The target is a DinB-like domain-containing protein from an unclassified Chloroflexota bacterium, and the binder is a nanobody, numbered straight along the chain shown.

Target sequence: MNFDVYIQVKRTGRTHAHVPDFPGCNWLADTPEIAWDRAEMSISAHLSWLRKYSLLKLPEDVSVIPCLVQRHKSCAREGNLIGFFESEREPVSTEEIPNFLDLMKCARIDLLAQVHDLPEEILHWKPEPDSWSIEETLRHVAGAERWYLTRILEPATIPHFKPCKSVWKRLEMVRAVVLDCLSMLSKVERSVVVADESGELWSARKVFRRYVEHEREHTAHTQEILELYKSSR
Starting nanobody: QVQLVEYGGGSVQAGGYLRLSCVASGSTFRIKETGWYRQAPGKERELVASIYDDGSTDYADSVKGRFTISRDNAKNTVYLQMNSLKPEDTAVYYCAALKLGGGILTYWGQGTQVTVSS

Modelled complex:
């Protein structure tokens, strides 16, 4: 089976590879060559993740053939390799939306399974004074979810979120609004490609990809904090 | 949207042959996998054969060496050549196409009857 790979290379040589047809399938490497060498393994790991949630009906022995579709240098910001892929210009169909929402829900299950029952001491612990705690990371996840909506929706159409002290309640409340907004995207909202103030391009397809990627990225971040806590004791 | 139409079903005696065709139309560009499935009365639908966009194929053990899946990309058509047919091959045969869109999108044909008499 062919897997369309898109590679973004920073000026430092740091490389972010994506398979946009499988939202959340991505990996980082120090060079484009290392990123390419990791492609089969990284794609196979993502297929295993999809099978864990019964989201993939392909045989376990399906051939993984990476195909380089696009290689481009740096995005609009040096520190943010949030690229826009040519395949993401394609309008999102209404039949695709349930699949995107299921990916987002499964990524949330992974995050919550890792952190939900942690003691308050662990939730508030910081590896360094200027680092994030797990609780601060979770607040960032909740805060970013509205920001992704504003890439393709008018801010005035997005419900305001009431303040709440519980990070768990905030994650739940924000996610409920996000899922509702995404399930009701108009034909125009599913089809447009818009530039933000930095010149970064956004589409509904990119927004769905970023929701999955961002959640999985911060799941790994909370894992790192937890491992540092355990090794410090 | 993808539409699939099966052709070539019918009745044949044991030891005979049939060739099924699955013609795809609509947004067929970059279909990742096309497969043949079958369902006998009172049984679950089972995979018979698959062909991937890289040209690789998979077969159910029950049809290996007797059935061949192939593709003509110019015609958007997938074929199932069925040789050495057995009464156990009697089923409704369905074509299915896999397209990616936030996950898996599966499109099904209407089915075609294959009957193998002893």
């Amino acid at each position: 089976m062919n897997f369309d790979v898109y590679i973004q290379v920073k000026r430092t040589g740091r490389t972010h590879a994506h398979v946009p047809d499988f939202p959340g399938c991505n990996w980082l490497a120090d060079t484009p060559e290392i990123a390419w060498d990791r492609a089969e393994m990284s794609i196979s790991a993502h297929l295993s993740w999809l099978r864990k949630y019964s989201l993939l009906k392909l045989p376990e022995d399906v051939s993984v053939i990476p195909c380089l579709v696009q290689r481009h240098k740096s995005c609009a910001r040096e520190g943010n390799l949030i690229g826009f892929f040519e395949s993401e210009r394609e309008p999102v169909s209404t039949e695709e939306i349930p699949n995107f929402l299921d990916l987002m829900k499964c990524a949330r299950i992974d995050l919550l399974a890792q952190v939900h029952d942690l003691p308050e001491e662990i939730l508030h612990w910081k590896p360094e004074p200027d680092s994030w705690s797990i609780e601060e990371t979770l607040r960032h996840v909740a805060g970013a979810e509205r920001w992704y909506l504003t890439r393709i929706l008018e801010p005035a159409t997005i419900p305001h979120f009431k303040p709440c002290k519980s990070v768990w309640k905030r994650l739940e409340m924000v996610r409920a609004v996000v899922l509702d907004c995404l399930s009701m995207l108009s034909k125009v909202e599913r089809s447009v490609v818009v530039a933000d103030e930095s010149g970064e391009l956004w589409s509904a397809r990119k927004v769905f990809r970023r929701y999955v990627e961002h959640e999985r990225e911060h799941t790994a971040h909370t894992q790192e904090i937890l491992e540092l806590y355990k090794s410090s004791r | 949207q993808v539409q699939l139409v099966e052709y070539g079903g019918g009745s044949v005696q044991a030891g005979g042959y049939l060739r099924l065709s699955c013609v795809a139309s609509g947004s067929t560009f970059r279909i990742k996998e096309t497969g043949w499935y079958r369902q006998a009365p009172g049984k679950e639908r089972e995979l018979v054969a698959s062909i991937y966009d890289d040209g690789s194929t998979d077969y159910a053990d029950s049809v290996k060496g007797r059935f061949t899946i192939s593709r003509d990309n110019a015609k958007n058509t997938v074929y199932l050549q069925m040789n050495s047919l057995k009464p156990e091959d009697t089923a409704v045969y369905y074509c299915a196409a896999l397209k990616l869109g936030g996950g898996i999108l599966t499109y099904w044909g209407q089915g075609t009857q294959v009957t193998v008499s002893s």

The structures here are computed models, and every change in binding is a prediction rather than a measurement.

The first mutant combined D53L in CDR2 with G102Q in CDR3. In the starting design, the binder's Asp53 lay against the target's Met1 and Asn2, and its side chain hydrogen-bonded to the backbone of Asn2. The binder's Gly102 only grazed the target's Pro23, Glu96, Asn99, Phe100 and Leu103. Predicted binding was reduced, so the starting design remained the current lead. The model gave no trustworthy placement for this mutant, so there were no new contacts to read. Leucine cannot replace the hydrogen bond that Asp53 made, which may be part of the cost, but the two mutations were not separated.

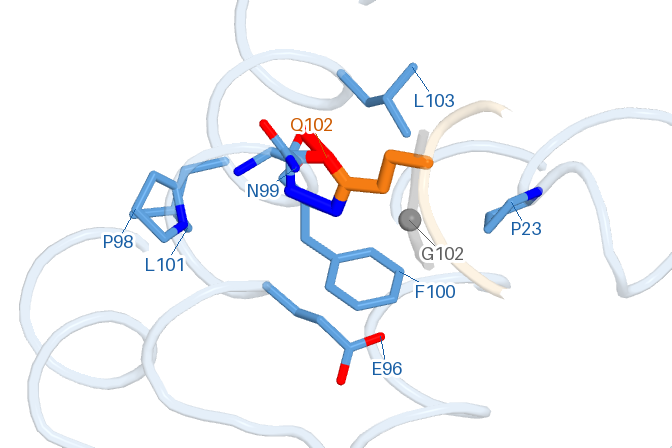
G102Q in close-up, with the old side chain in gray, the new one in orange and the target's residues, including Pro23, Asn99, Phe100 and Leu103, in blue. These views use one predicted model apiece and draw its polar contacts as dashes; the text goes by what most predictions agree on, which may be fewer bonds.

Next came D58H in CDR2 together with L100V in CDR3. The binder's Asp58 sat close to the target's Asp61, two negative charges side by side. The binder's Leu100 lay against the target's Asp21 and Phe22. This pair was predicted to strengthen binding, and the double mutant became the current lead. His58 now rested on the target's Pro59 and hydrogen-bonded to Asp61, while Val100 kept the same two neighbours as the leucine. Nearby, the backbone of the binder's Gly101 switched its hydrogen bonds from the target's Asn99 to Asp21 and Arg205. Removing the clash of like charges at position 58 is a likely contributor, though the share owed to L100V is unknown.

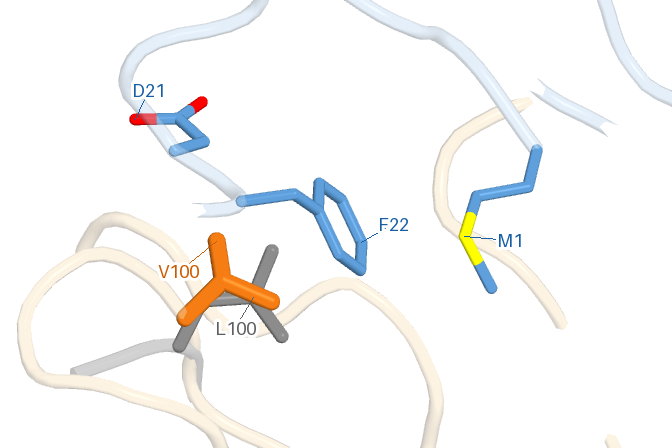
L100V in close-up, with the target's Met1, Asp21 and Phe22.

The third mutant carried a single mutation, L105R, near the end of CDR3. In the current lead, the binder's Leu105 rested on the target's Asn99, on a helix that also carries Glu95 and Glu96. The change was predicted to stabilize the complex, and L105R was carried forward. Arg105 still lay against Asn99, and the binder's Gln1 now reached Glu95. No salt bridge from Arg105 appeared in the model, but a positive charge probably suits this acidic, polar stretch of the target better than a greasy leucine did.

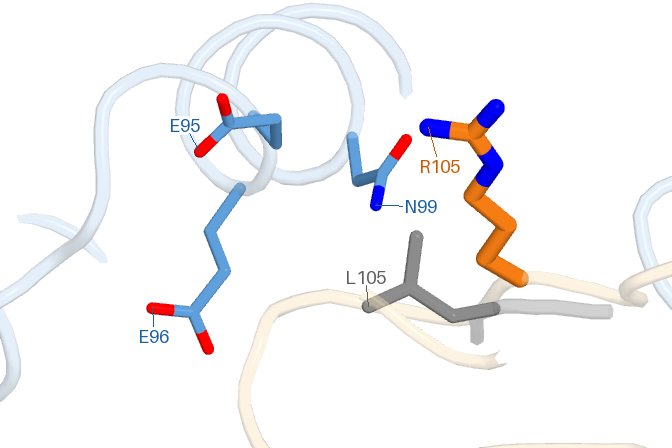
L105R in close-up, with the target's Glu95, Glu96 and Asn99.

G101Y and R105K were then tried together, both in CDR3. The binder's Gly101 had no side chain to offer, but its backbone hydrogen-bonded to the backbone of the target's Asp21 and to Arg205. The binder's Arg105 lay against the target's Asn99. Predicted binding was reduced, and the current lead stayed in place. On paper the new contacts looked richer: Tyr101 touched the target's Ser87, Glu90 and Arg205 and hydrogen-bonded to all three, and Lys105 kept its place on Asn99. However, the binder's Arg30 lost its salt bridge with the target's Glu90. That lost charge pair may have mattered, but the contacts do not settle it, nor do they say which mutation did the harm.

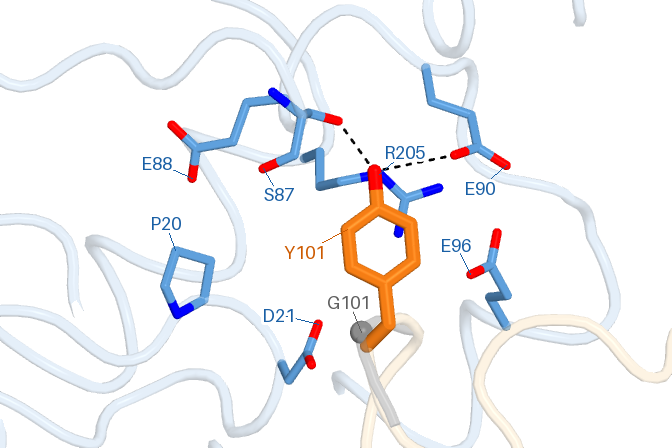
G101Y in close-up, with the target's Asp21, Ser87, Glu90 and Arg205.

The following mutant placed two new acids at the interface, Y52D in CDR2 and G103D in CDR3. The binder's Tyr52 rested on the target's Met1 and Val62, a greasy patch. The binder's Gly103 came only lightly near the target's Asp21, Pro23, Asn99, Phe100 and Leu103. Together they were predicted to weaken binding strongly, and the current lead was unchanged. The new pose could not be trusted, so no replacement contacts can be described. A charged aspartate is a poor substitute for an aromatic ring against methionine and valine, which probably counted, though G103D may have done as much damage.

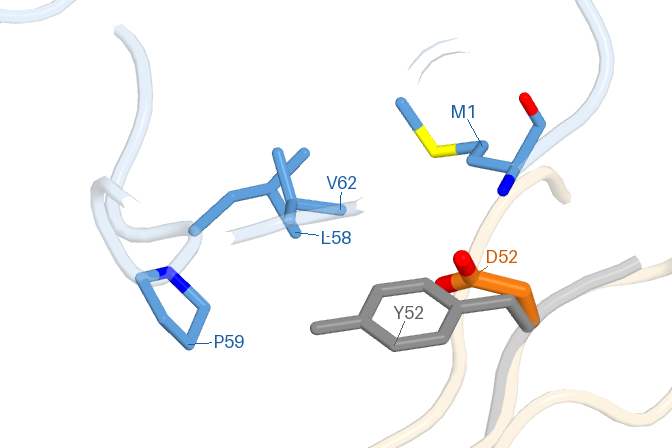
Y52D laid onto the earlier design's pose, with the target's Met1, Leu58, Pro59 and Val62.

E33Y, in CDR1, was tested alone. The binder's Glu33 lay against the target's Leu58, an acid next to a hydrophobic side chain. Even so, predicted binding was reduced, and Glu33 was kept. Tyr33 stayed on Leu58 and added a hydrogen bond to the backbone of the target's Lys57, as did the binder's Tyr37. What disappeared was the salt bridge between the binder's Arg30 and the target's Glu90. That loss might outweigh the local gains, but the contacts alone do not explain the result.

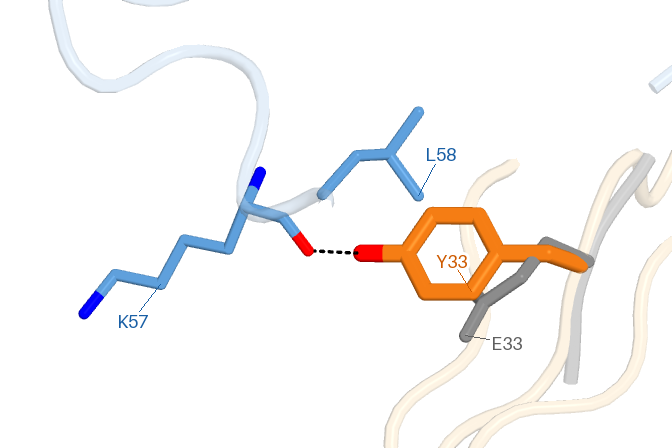
E33Y in close-up, with the target's Lys57 and Leu58.

G102A made about the smallest change possible in the middle of CDR3. In the current lead, the backbone of the binder's Gly102 hydrogen-bonded to the target's Asn99. The mutation was predicted to destabilize the complex, so the glycine stayed. Ala102 lay against the target's Glu96 and Phe100, and the hydrogen bond to Asn99 was gone. The binder's Leu47 and Leu98 also lost their contacts with the target's Pro59 and Leu56. Even one extra methyl group seems to have been too bulky for this spot.

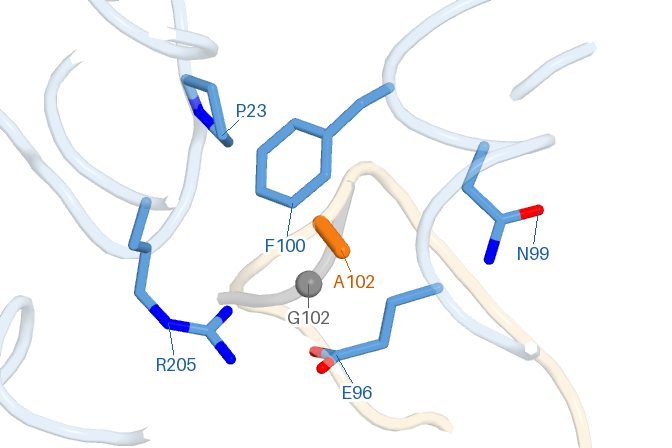
G102A in close-up, with the target's Glu96, Asn99, Phe100 and Arg205.

The next double mutant joined F29S in CDR1 with I104W in CDR3. The binder's Phe29 made no steady contact with the target. The binder's Ile104 rested on the target's Phe22 and Leu50. Predicted binding was greatly improved, and this mutant became the current lead. Ser29 still touched nothing, whereas Trp104 lay against the target's Phe22, Pro23, Leu50, Leu55, Leu56, Asn99 and Leu103. The backbones of the binder's Gly101 and Gly102 both hydrogen-bonded to Asp21, although the salt bridge from Arg30 to Glu90 was lost. A large aromatic side chain filling a mostly hydrophobic pocket is the likeliest reason, but this mutant alone cannot rule out a contribution from F29S.

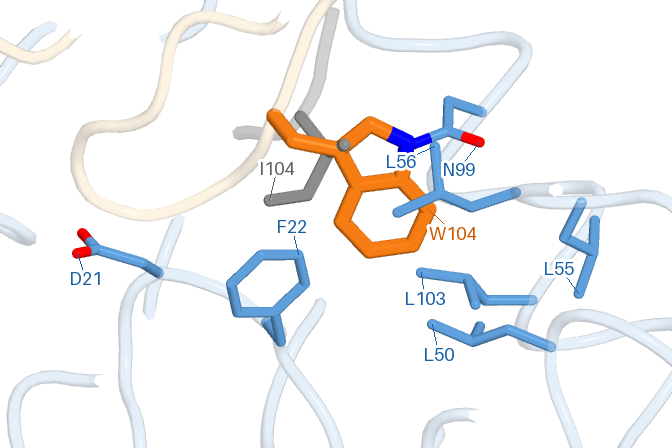
I104W, with the old binder laid onto the new pose, and the target's Phe22, Leu50, Leu55, Leu56, Asn99 and Leu103.

V100L and W104I followed, restoring the original side chains at both CDR3 positions. The binder's Val100 sat on the target's Asp21 and Phe22, and Trp104 held the seven contacts just described. This was predicted to weaken binding by a large margin, and the current lead held. Leu100 kept both of its neighbours, but Ile104 touched only Phe22. The whole pose shifted, and the CDR2 aspartates, Asp53 and Asp54, lost their hydrogen bonds to the target's first two residues. Isoleucine is probably too small to fill the space the tryptophan had occupied.

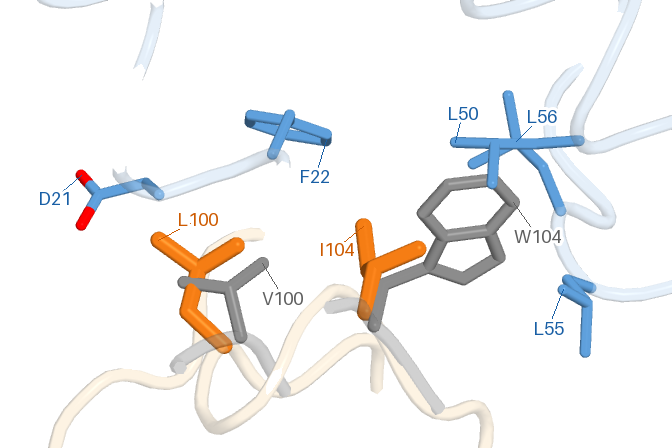
W104I and V100L, with the old binder laid onto the new pose, and the target's Asp21, Phe22, Leu50, Leu55 and Leu56.

G102D returned to the middle glycine. Its backbone now hydrogen-bonded to the target's Asp21 and Arg205. The complex was predicted to be strongly destabilized, and Gly102 was retained. Asp102 ended up against the target's Glu96, and the hydrogen bonds from the backbones of Gly101, Gly102 and Gly103 to Asp21 were all lost. Setting one negative charge beside another is a plausible reason.

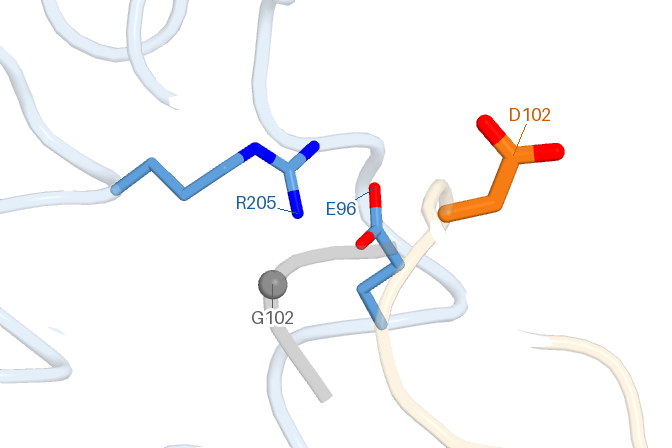
G102D, with the old binder laid onto the new pose, and the target's Glu96 and Arg205.

W104L tested the tryptophan position by itself. Trp104 still covered the target's Phe22, Pro23, Leu50, Leu55, Leu56, Asn99 and Leu103. Predicted binding was reduced sharply, and the tryptophan stayed. Leu104 reached only Phe22, Leu50 and Leu55, and the pose shifted, again costing Asp53 and Asp54 their hydrogen bonds to the target's first residues. Leucine is hydrophobic, so greasiness alone does not seem to be enough here; size probably matters too.

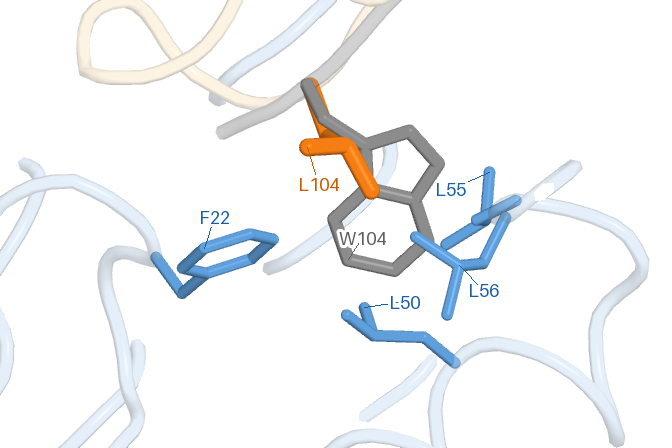
W104L, with the old binder laid onto the new pose, and the target's Phe22, Leu50, Leu55 and Leu56.

K32R, in CDR1, swapped one positive charge for another. The binder's Lys32 rested on the target's Met1 and hydrogen-bonded to the backbone of Asn2. Predicted binding was essentially unchanged, so the current lead kept its lysine. Arg32 preserved both contacts and added a salt bridge with the target's Asp4. The extra charge pair brought no clear gain, perhaps because lysine already served this acidic neighbourhood well.

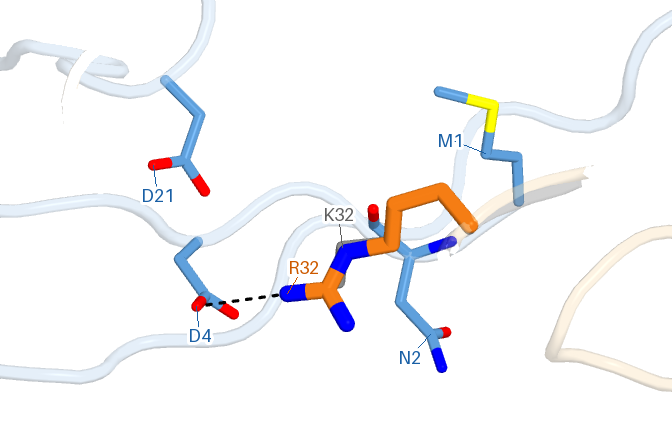
K32R in close-up, with the target's Met1, Asn2, Asp4 and Asp21.

Y52T and D53S trimmed two neighbouring CDR2 side chains. The binder's Tyr52 lay on the target's Met1 and Val62, while Asp53 touched Asn2 and hydrogen-bonded to its backbone. The pair was predicted to weaken binding, and neither mutation was kept. Thr52 held on to Met1 but lost Val62, and Ser53 made no steady contact. The binder's Lys32 also lost its hydrogen bond to Asn2. Both replacements are smaller, so lost contact area is the simplest explanation, with the blame unassigned between them.

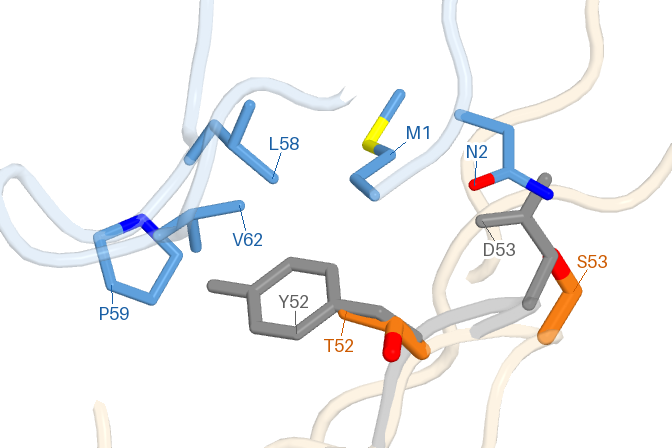
Y52T and D53S in close-up, with the target's Met1, Asn2, Leu58, Pro59 and Val62.

K32F and G101E then altered CDR1 and CDR3 at once. Lys32 made the contacts with Met1 and Asn2 described above, and the backbone of Gly101 hydrogen-bonded to the target's Asp21. Predicted binding fell steeply, and the current lead was untouched. No reliable pose emerged. Phenylalanine gives up the lysine's positive charge and G101E adds a negative one, both unfavourable close to the target's acids, but their effects cannot be told apart.

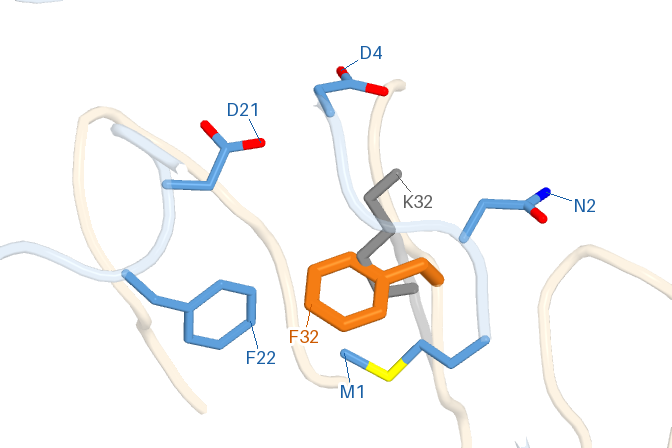
K32F laid onto the earlier design's pose, with the target's Met1, Asn2, Asp4, Asp21 and Phe22.

G101L examined the first glycine of the CDR3 run alone, where the backbone hydrogen-bonded to the target's Asp21. The mutation was predicted to destabilize the complex, and Gly101 stayed. Leu101 settled against the target's Ser87 and Glu90, and its backbone hydrogen bond moved from Asp21 to Arg205. A greasy side chain beside a serine and a glutamate is a likely mismatch.

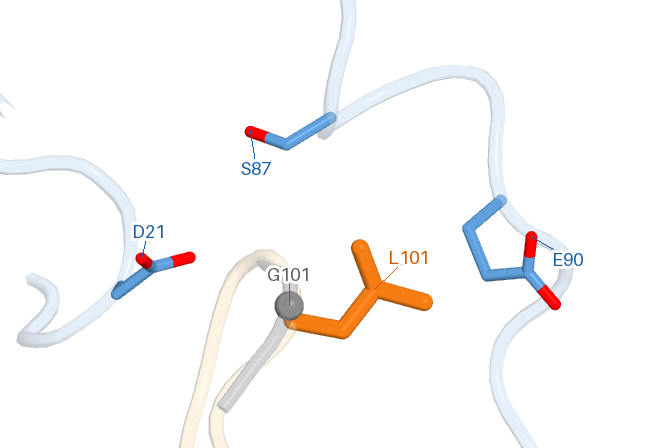
G101L in close-up, with the target's Asp21, Ser87 and Glu90.

R30Y and R105K changed two arginines together. In the current lead, the binder's Arg30 formed salt bridges with the target's Asp4 and Asp21, and Arg105 lay against Glu95. Predicted binding was severely reduced, and both arginines were kept. Tyr30 made no steady contact, and Lys105 only skimmed Glu95. The neutral tyrosine cannot form salt bridges, which probably explains some of the loss, though R105K was not isolated.

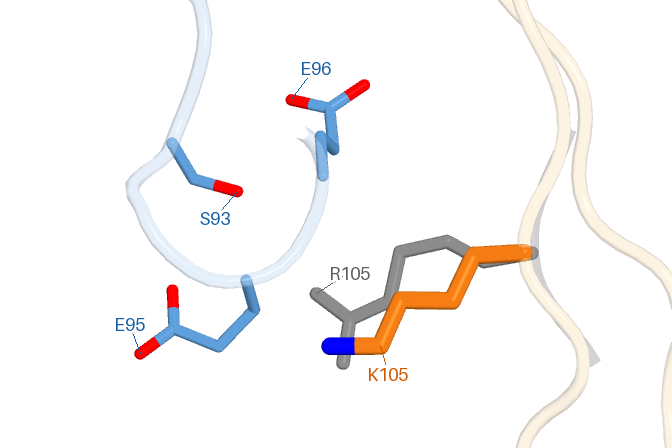
R105K in close-up, with the target's Ser93, Glu95 and Glu96.

V100L and W104Y asked whether another aromatic residue could stand in for the tryptophan. Val100 still rested on Asp21 and Phe22, and Trp104 still had its seven target neighbours. The pair was predicted to weaken binding greatly, leaving the current lead as it was. Leu100 kept its contacts, but Tyr104 touched only Phe22, Leu50 and Leu56. Tyrosine is smaller and more polar than tryptophan, which probably suits this pocket less well.

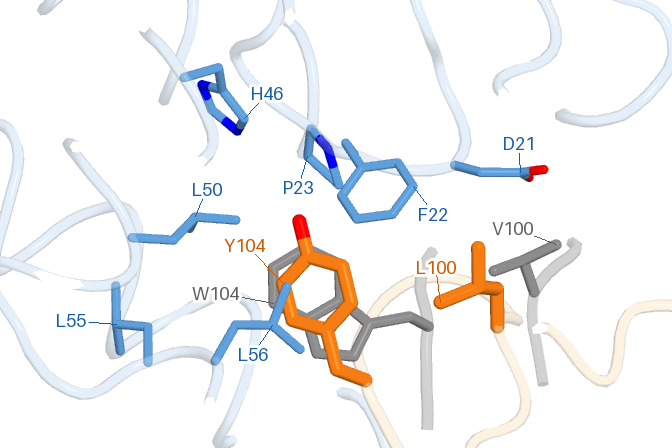
W104Y and V100L in close-up, with the target's Asp21, Phe22, Leu50, Leu55 and Leu56.

The best design overall was therefore the F29S and I104W mutant, which also carried D58H, L100V and L105R. Its predicted binding was far better than that of the starting nanobody.

Final nanobody: QVQLVEYGGGSVQAGGYLRLSCVASGSTSRIKETGWYRQAPGKERELVASIYDDGSTHYADSVKGRFTISRDNAKNTVYLQMNSLKPEDTAVYYCAALKVGGGWRTYWGQGTQVTVSS

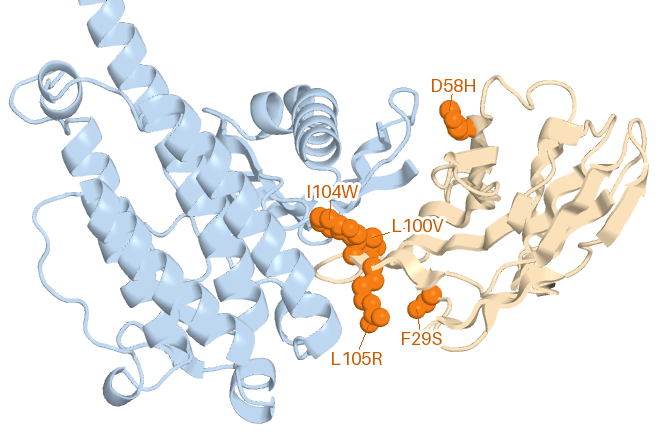
The whole final complex, with the target in pale blue, the binder in pale orange and the side chains that differ from the start as orange spheres.

For this target, the predictions favor a binder built around a tryptophan at position 104, set among the target's Phe22, Pro23, Leu50, Leu55, Leu56 and Leu103. Leucine alone there was much worse, and isoleucine and tyrosine also fared badly, though each came with V100L. The predictions also favor leaving Gly101 and Gly102 bare, since every side chain tried at either position went with weaker predicted binding, including G101L, G102A and G102D on their own. Gly103 is probably best left alone too, but it was changed only alongside Y52D.

Around that core, positive charge suits the target's acids: arginine at 105 near Glu95, arginine at 30 facing Asp4 and Asp21, and lysine or arginine at 32. The evidence for 105 is a single mutation, while that for 30 comes from a pair. In CDR2, a broad aromatic at 52 over Met1 and Val62 and an aspartate at 53 for the backbone of Asn2 look worth keeping, though neither was tested alone. Histidine at 58 appears preferable to an acid facing Asp61, with the same caution. Glu33 is better left than changed to tyrosine, for reasons the contacts do not make clear. The main things to avoid are new negative charges near the target's acids, side chains on the CDR3 glycines, and anything smaller than tryptophan at 104.